# A minibinder against an IPExxxVDY family protein

The target was an IPExxxVDY family protein from Crocinitomicaceae.

Target sequence: MAKHKLLFEDDYEFELIGLCSSHADYRLCWAINNSLGIHLTKEDDYSVLEKKDGEHLHSFYGYYDEEEHLEYYLIKNVSNNYQRLIPEKDQIDYFLVIKNNLVKEINDMVIRLKENDSILTAFVFDPNELKSKANLVF

Starting binder sequence: GYEGYNLAELMAMFKSENGIRHIKETRLKALRKQGKENSPEGKAIQEQLPIIEAELHVLFQAVIKRMAENKAAAQ

Modelled complex:
């Protein structure tokens, strides 16, 4: 069965950081873990099913913070079939999605990420400005 | 709804409910890998998760509202 969550406009209450990096996903994951003090681990690839193109697989990492009960996800924008999860942000290599964040300052995270030599740059995006935002609801 | 709770209480309620959601999602993922998502347990979790997620949405908004109220009062 497909995703069955009812989607309201404010259901996209997650914070979104776009990352530019020339590194492979596992190197970027390690860099993010060190910069933020978190433990992203590889999960099954995120699958997007397109009617005419079939299944597109995006590298996918997750971490659940059991102390603060917030969730981090790292997802590659470009699939195995060279399709973008968020086509309107085609220069972004990876998205870091932070759900249920009641305690962390997003701008502090961006500062720490930008200090890491493995990360070329990082941007905070408003998910509600994205046409493809439904693709970031995991 | 949640008007009678202070911020610490609301955050504790949110953390407790979100922890339950996480446990159920993890269990459902395990069942899917075993081909058992349509078992009685899998079906029950699939029915429960939207209800839990709807409550979490309301509770999350209550926490955010109380944080904003507390910040305004501190100024």
């Amino acid at each position: 069965m497909a995703k069955h969550k009812l989607l309201f406009e404010d259901d996209y209450e997650f914070e979104l950081i776009g990352l530019c990096s020339s590194h492979a996903d596992y190197r970027l994951c390690w860099a993010i873990n060190n910069s933020l003090g978190i433990h992203l681990t590889k999960e099954d690839d995120y699958s997007v099913l397109e009617k005419k193109d079939g299944e597109h697989l995006h590298s996918f990492y997750g971490y659940y913070d059991e102390e603060e009960h917030l969730e981090y996800y790292l997802i590659k924008n470009v699939s195995n079939n060279y399709q973008r999860l968020i086509p309107e942000k085609d220069q972004i290599d990876y998205f870091l999605v932070i759900k249920n964040n009641l305690v962390k300052e997003i701008n502090d995270m961006v500062i720490r990420l930008k200090e890491n030599d493995s990360i070329l740059t990082a941007f905070v995006f408003d998910p509600n400005e994205l046409k493809s935002k439904a693709n970031l609801v995991f | 709804g949640y008007e009678g709770y202070n911020l610490a209480e609301l955050m504790a309620m949110f953390k407790s409910e979100n922890g339950i959601r996480h446990i159920k999602e993890t269990r459902l993922k395990a069942l899917r890998k075993q081909g058992k998502e349509n078992s009685p347990e899998g079906k029950a979790i699939q029915e429960q998760l939207p209800i839990i997620e709807a409550e979490l949405h309301v509770l999350f908004q209550a926490v955010i509202k109380r944080m904003a109220e507390n910040k305004a009062a501190a100024q």

Every structure and every effect on binding described here was predicted by computation, not measured.

1. The first mutant changed binder methionine 11 to phenylalanine, phenylalanine 14 to tyrosine and proline 50 to alanine. The predicted effect was strongly negative. In the binder's first helix, Met11 had grazed target Leu102 and Val103, and Phe14 had rested against Asn100 and Leu102. Pro50, in its second helix, had no lasting contact. The mutant could not be placed reliably on the target, and the starting sequence remained the working design.

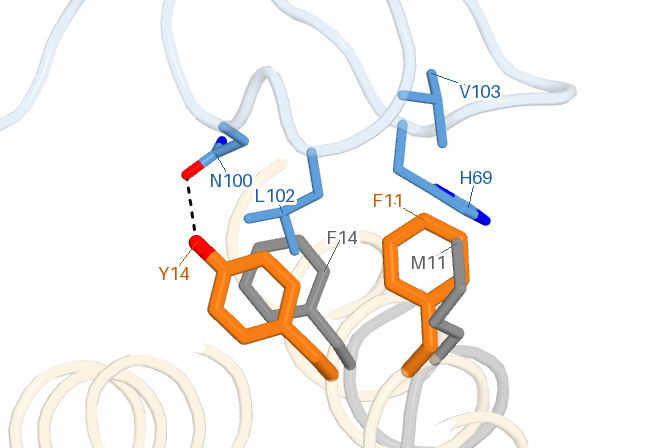
Binder phenylalanine 14 to tyrosine and methionine 11 to phenylalanine, with old side chains gray, new ones orange, and target His69, Asn100, Leu102 and Val103 blue. In every panel, a dashed line is a polar contact in that particular model; the discussion ignores those that don't recur across predictions.

2. Changing glutamate 53 to lysine and phenylalanine 60 to arginine was predicted to be tolerated, without a clear gain. Binder Phe60 had lain against target Glu13, Asn100 and Leu102; arginine formed a salt bridge with Glu13 and a hydrogen bond to Asn100. Lys53 just reached target Asp10. Losses elsewhere may have offset these gains, as binder Lys29 parted from target Glu43, and Ile64 from Leu102. The pair was not adopted.

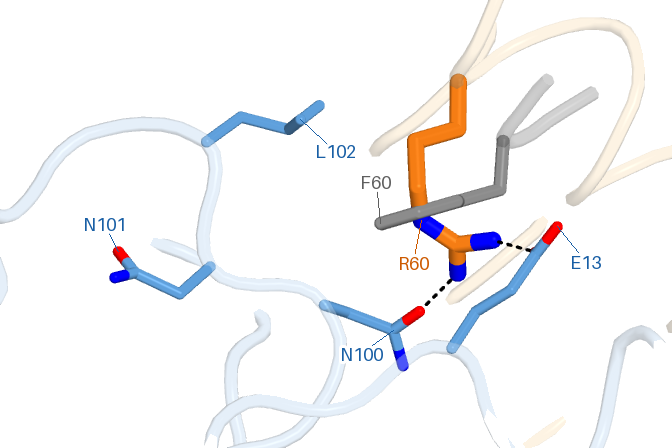
Binder phenylalanine 60 to arginine, beside target Glu13, Asn100, Asn101 and Leu102.

3. Methionine 11 to phenylalanine and phenylalanine 14 to tyrosine, now with Pro50 intact, were predicted to weaken binding greatly. No dependable binding mode emerged, so the loss in mutant 1 had not required the proline replacement. Added bulk near target Leu102 was a possible cause. The working design stood.

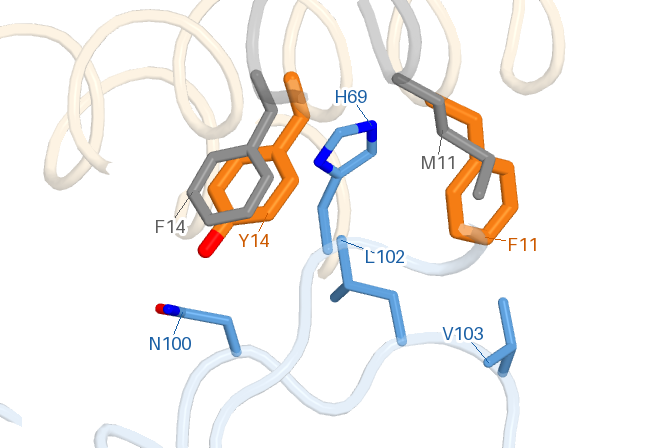
Binder phenylalanine 14 to tyrosine and methionine 11 to phenylalanine, near target Asn100, Leu102 and Val103.

4. With phenylalanine 14 to threonine and arginine 21 to asparagine, the modelled interface deteriorated severely. The binder gave up both the ring that had covered target Asn100 and Leu102 and the charge that had paired with target Glu71. Either loss could have explained why this mutant found no settled position, and it was discarded.

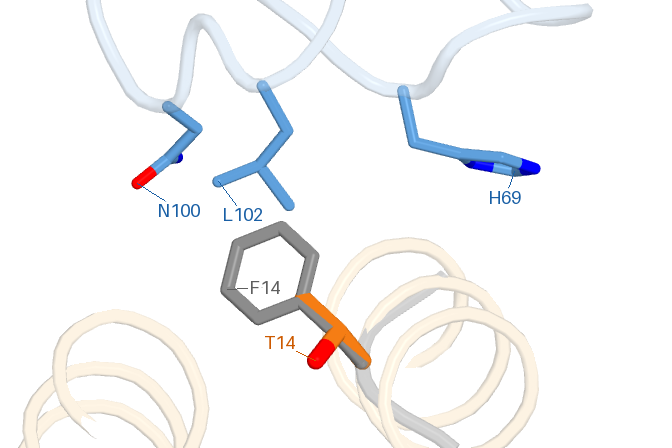
Binder phenylalanine 14 to threonine, overlaid on the earlier pose, with target His69, Asn100 and Leu102.

5. Phenylalanine 14 to tyrosine, combined with asparagine 18 to leucine, was predicted to strengthen binding. Tyr14 still lay against target Asn100 and Leu102. Binder Asn18 had hydrogen-bonded to the backbone of target His69, whereas leucine fitted against His69 and Asn100, plausibly burying more nonpolar surface. The binder shifted: its Arg21 and His22 gained hydrogen bonds to target Asn100 and Glu66, respectively, while its Lys29 lost the bridge to Glu43. This mutant became the working design. Since tyrosine was acceptable here, suspicion for mutants 1 and 3 fell on Phe11, alone or together with Tyr14.

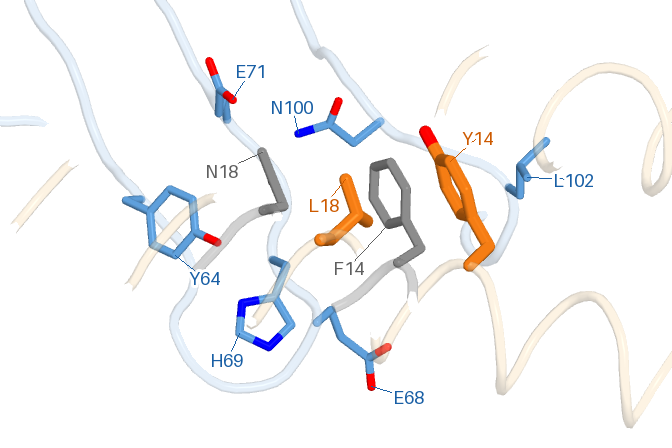
Binder asparagine 18 to leucine and phenylalanine 14 to tyrosine, among target Tyr64, His69, Asn100 and Leu102.

6. For lysine 15 to methionine with leucine 18 to arginine, the predicted effect was negative. Binder Lys15 had formed a salt bridge with target Glu68 and a hydrogen bond to the backbone of Glu67, which methionine could not reproduce. The binder settled differently, with Arg18 engaging target Asp93 and the backbone of Gln91, and Met15 only brushing Gln91. This suggested that one or both of the former residues had helped to locate the helix. Both were retained.

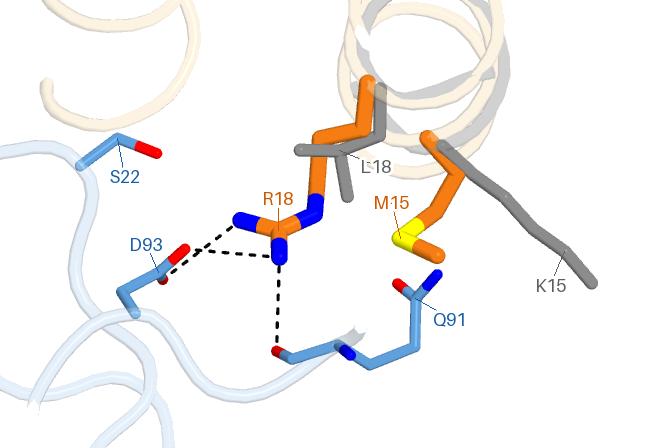
Binder leucine 18 to arginine and lysine 15 to methionine, with the old binder overlaid on the new pose beside target Ser22, Gln91 and Asp93.

7. Isoleucine 52 to valine and valine 63 to isoleucine were predicted to weaken binding. Binder position 52 had no regular partner in either form, and position 63 met target Leu102 in both. Contacts rearranged along the first helix, where Tyr14 drew away from target Asn100, but the local contacts did not explain the decline. The mutant was set aside.

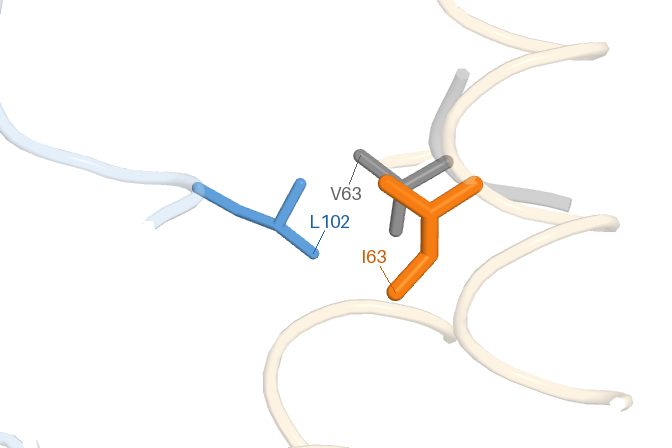
Binder valine 63 to isoleucine, next to target Leu102.

8. Leucine 18 to alanine and glutamine 61 to arginine left predicted binding about the same. Ala18 still touched target His69 but no longer reached Asn100. Binder Gln61 had hydrogen-bonded to target Glu13, and arginine formed salt bridges with both Glu13 and Asp10. Better charge pairing may have compensated for the smaller side chain at position 18. The working design was unchanged.

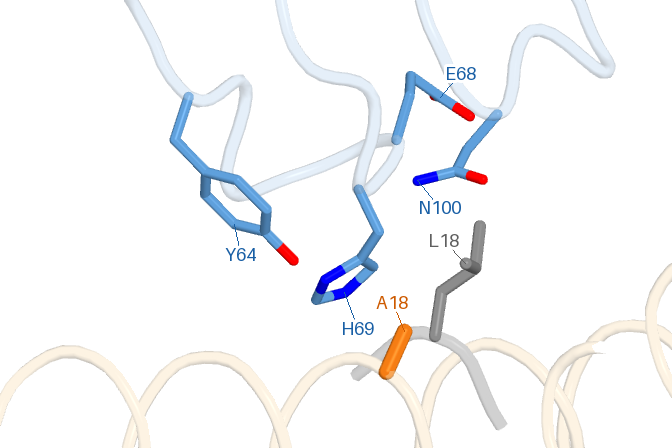
Binder leucine 18 to alanine, with target Tyr64, Glu68, His69 and Asn100.

9. A mutant carrying histidine 22 to tryptophan and valine 63 to leucine had a strongly negative predicted effect. Binder His22 had sat against target Tyr64 and Glu66, hydrogen-bonding to the latter, and Val63 had met target Leu102. The larger indole may not have fitted, but without a credible complex neither replacement could be singled out. Neither was kept.

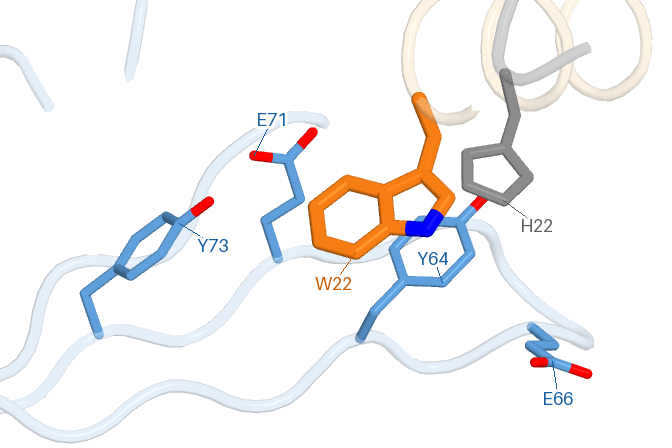
Binder histidine 22 to tryptophan, near target Tyr64, Glu66, Glu71 and Tyr73.

10. Phenylalanine 60 to isoleucine, valine 63 to tryptophan and methionine 67 to glutamate were together predicted to be highly damaging. These binder positions lined the face of the second helix that met target Leu102, with Phe60 also touching Glu13. Reshaping that face and adding a charge probably suited the nonpolar leucine poorly. The mutant's placement was uncertain, and it was dropped.

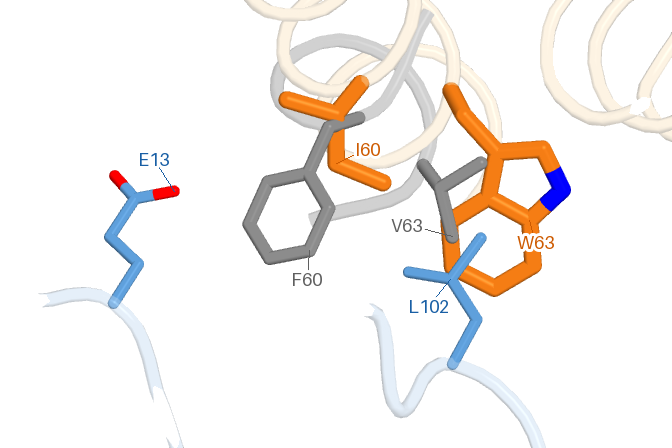
Binder phenylalanine 60 to isoleucine and valine 63 to tryptophan, with target Glu13 and Leu102.

11. After glutamate 17 to glutamine and glutamate 55 to arginine, the modelled interface deteriorated sharply, leaving no well-defined arrangement. Neither binder glutamate had made a persistent contact with the target, so the contacts offered no explanation. An effect on the binder's own helices was conceivable. Both glutamates stayed.

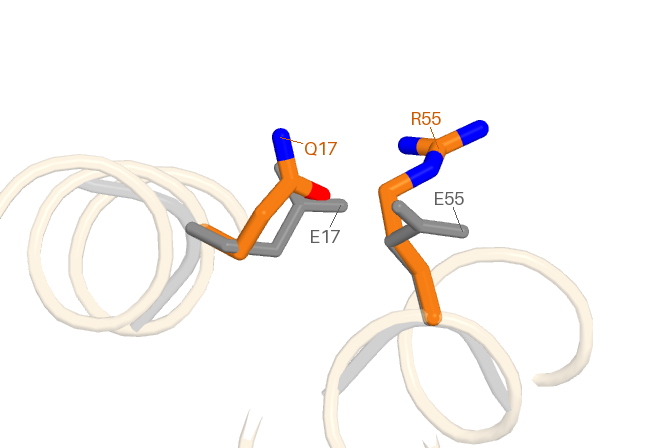
Binder glutamate 17 to glutamine and glutamate 55 to arginine, overlaid on the earlier pose, with no target residue near enough to draw.

12. Tyrosine 14 to phenylalanine, glutamate 53 to lysine and arginine 66 to lysine were predicted to weaken binding greatly. Of the replaced residues, only Tyr14 had consistently touched the target, at Asn100 and Leu102. Its hydroxyl may have mattered in the shifted binding mode, although phenylalanine had served in the starting design. No trustworthy complex was available to test that idea, and the mutant was not adopted.

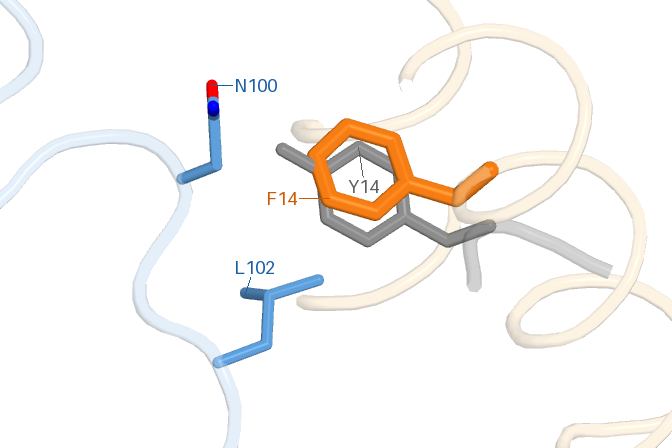
Binder tyrosine 14 to phenylalanine, beside target Asn100 and Leu102.

13. For leucine 18 to tyrosine, glycine 19 to threonine and phenylalanine 60 to valine, the predicted effect was strongly negative. Binder Leu18 and, more lightly, Gly19 had touched target His69, so larger side chains may have crowded it. Valine also offered less reach than Phe60 toward target Glu13 and Leu102. The binder found no convincing position, and the working design was retained.

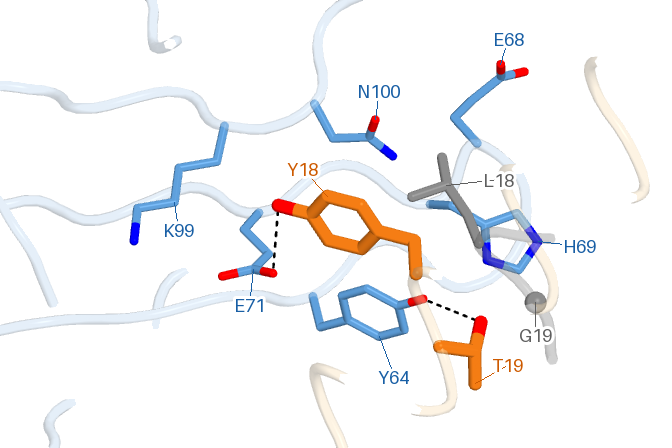
Binder leucine 18 to tyrosine and glycine 19 to threonine, near target Tyr64, Glu68, His69 and Asn100.

14. Arginine 21 to lysine, glutamate 53 to lysine and phenylalanine 60 to arginine were predicted to be advantageous. Arg60 preserved the contact with target Leu102 while adding a salt bridge to Glu13 and a hydrogen bond to the backbone of Asn101. Lys21 kept the bridge to target Glu71, though it lost the hydrogen bond to Asn100 and lay near the like-charged Lys99. Lys53 skimmed target Asp10. The replacements at 53 and 60 had been neutral in mutant 2, so the gain may have depended on Lys21 or on the presence of Tyr14 and Leu18. All three entered the working design.

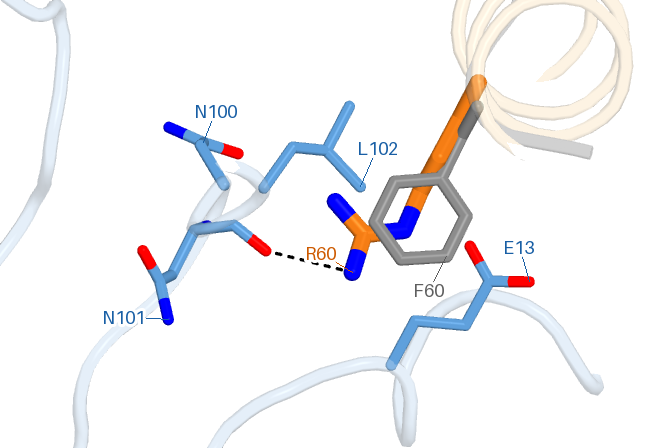
Binder phenylalanine 60 to arginine, among target Glu13, Asn100, Asn101 and Leu102.

15. Methionine 11 to isoleucine with arginine 60 to phenylalanine was predicted to be very damaging. Phe60 still met target Leu102 but could supply neither the salt bridge to Glu13 nor the hydrogen bond to Asn101. Binder Ile11 touched Leu102 more faintly than methionine had, and binder Ile64 lost its contact there. Both the missing polar bonds and the looser packing may have contributed. Met11 and Arg60 were kept.

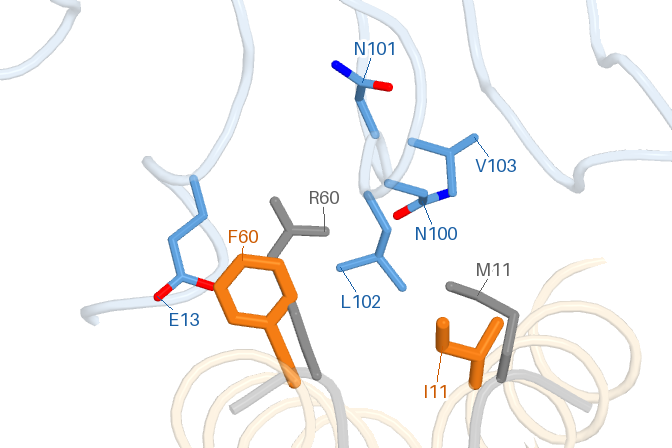
Binder arginine 60 to phenylalanine and methionine 11 to isoleucine, with target Glu13, Asn101, Leu102 and Val103.

16. With glutamate 25 to arginine and proline 50 to alanine, the modelled interface improved. Binder Glu25 had lain near target Glu71; arginine turned that likely repulsion into a salt bridge and also hydrogen-bonded to the backbone of target Phe138. Ala50, generally better suited to a helix than proline, made a new contact with target Phe8. Binder Tyr14 gained a hydrogen bond to the backbone of target Asn100, while Lys21 released Glu71 and Arg60 released Asn101. Either replacement could have brought the benefit, and both joined the working design.

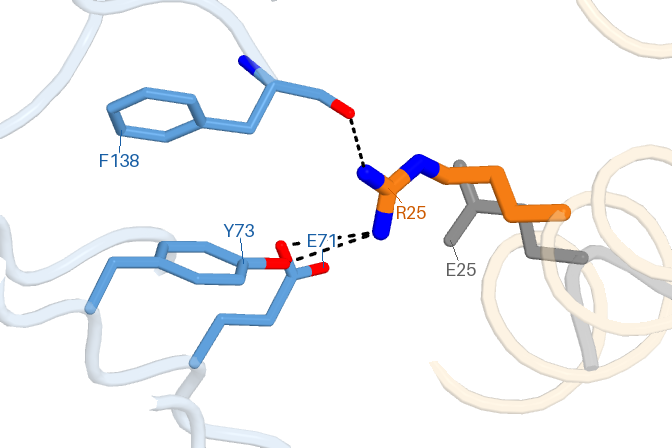
Binder glutamate 25 to arginine, beside target Glu71, Tyr73 and Phe138.

17. Lysine 15 to arginine and leucine 18 to methionine were predicted to weaken binding severely. Arg15 maintained the salt bridge with target Glu68, and Met18 lay against His69 and Asn100 as leucine had. Binder Tyr14 lost its packing against Asn100, and Lys21 a salt bridge with target Asp10, but these changes did not readily explain so large a decline. The mutant was rejected.

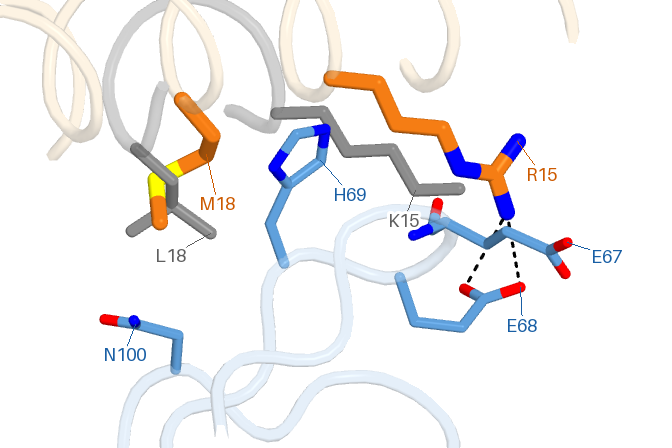
Binder lysine 15 to arginine and leucine 18 to methionine, with target Glu67, Glu68, His69 and Asn100.

The best design overall was mutant 16, which combined the replacements of mutants 5, 14 and 16. It was predicted to bind far better than the starting design, and its interface was modelled with confidence.

Final binder sequence: GYEGYNLAELMAMYKSELGIKHIKRTRLKALRKQGKENSPEGKAIQEQLAIIKAELHVLRQAVIKRMAENKAAAQ

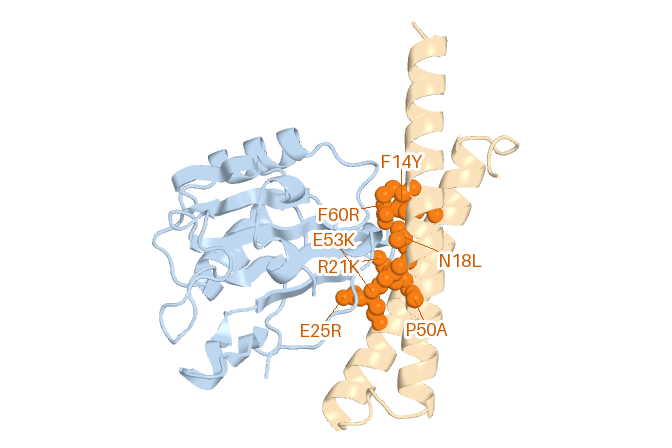
The whole final complex, with the target pale blue, the binder pale orange and the side chains that differ from the start as orange spheres.

The predictions favored a binder that surrounded target Leu102 with nonpolar surface and met the nearby acidic residues with positive charge. Binder Tyr14, Val63, Ile64, Met67 and the long side chain of Arg60 covered Leu102, and Tyr14 also bonded to the backbone of target Asn100. Along the first helix, Leu18 fitted against target His69 and Asn100, and His22 against Tyr64. On the second, the small Ala50 met target Phe8, while His57 hydrogen-bonded to Glu9 and Glu13.

Basic side chains were favored around this core. In the final model, binder Lys15 paired with target Glu68, Lys21 with Asp10, Arg25 with Glu71, Lys53 with Asp11, and Arg60 with Asp10 and Glu13.

Because replacements always came in groups, the cautions about single positions remained inferences. The predictions argued against an acidic residue facing target Glu71, against larger aromatic rings at binder positions 11, 18, 22 and 63, and against removing the ring at 14 or the charge at 15. They also favored keeping Tyr14 and Arg60 once these were in place, and gave no reason to assume that a conservative replacement, or one away from the contact surface, was harmless.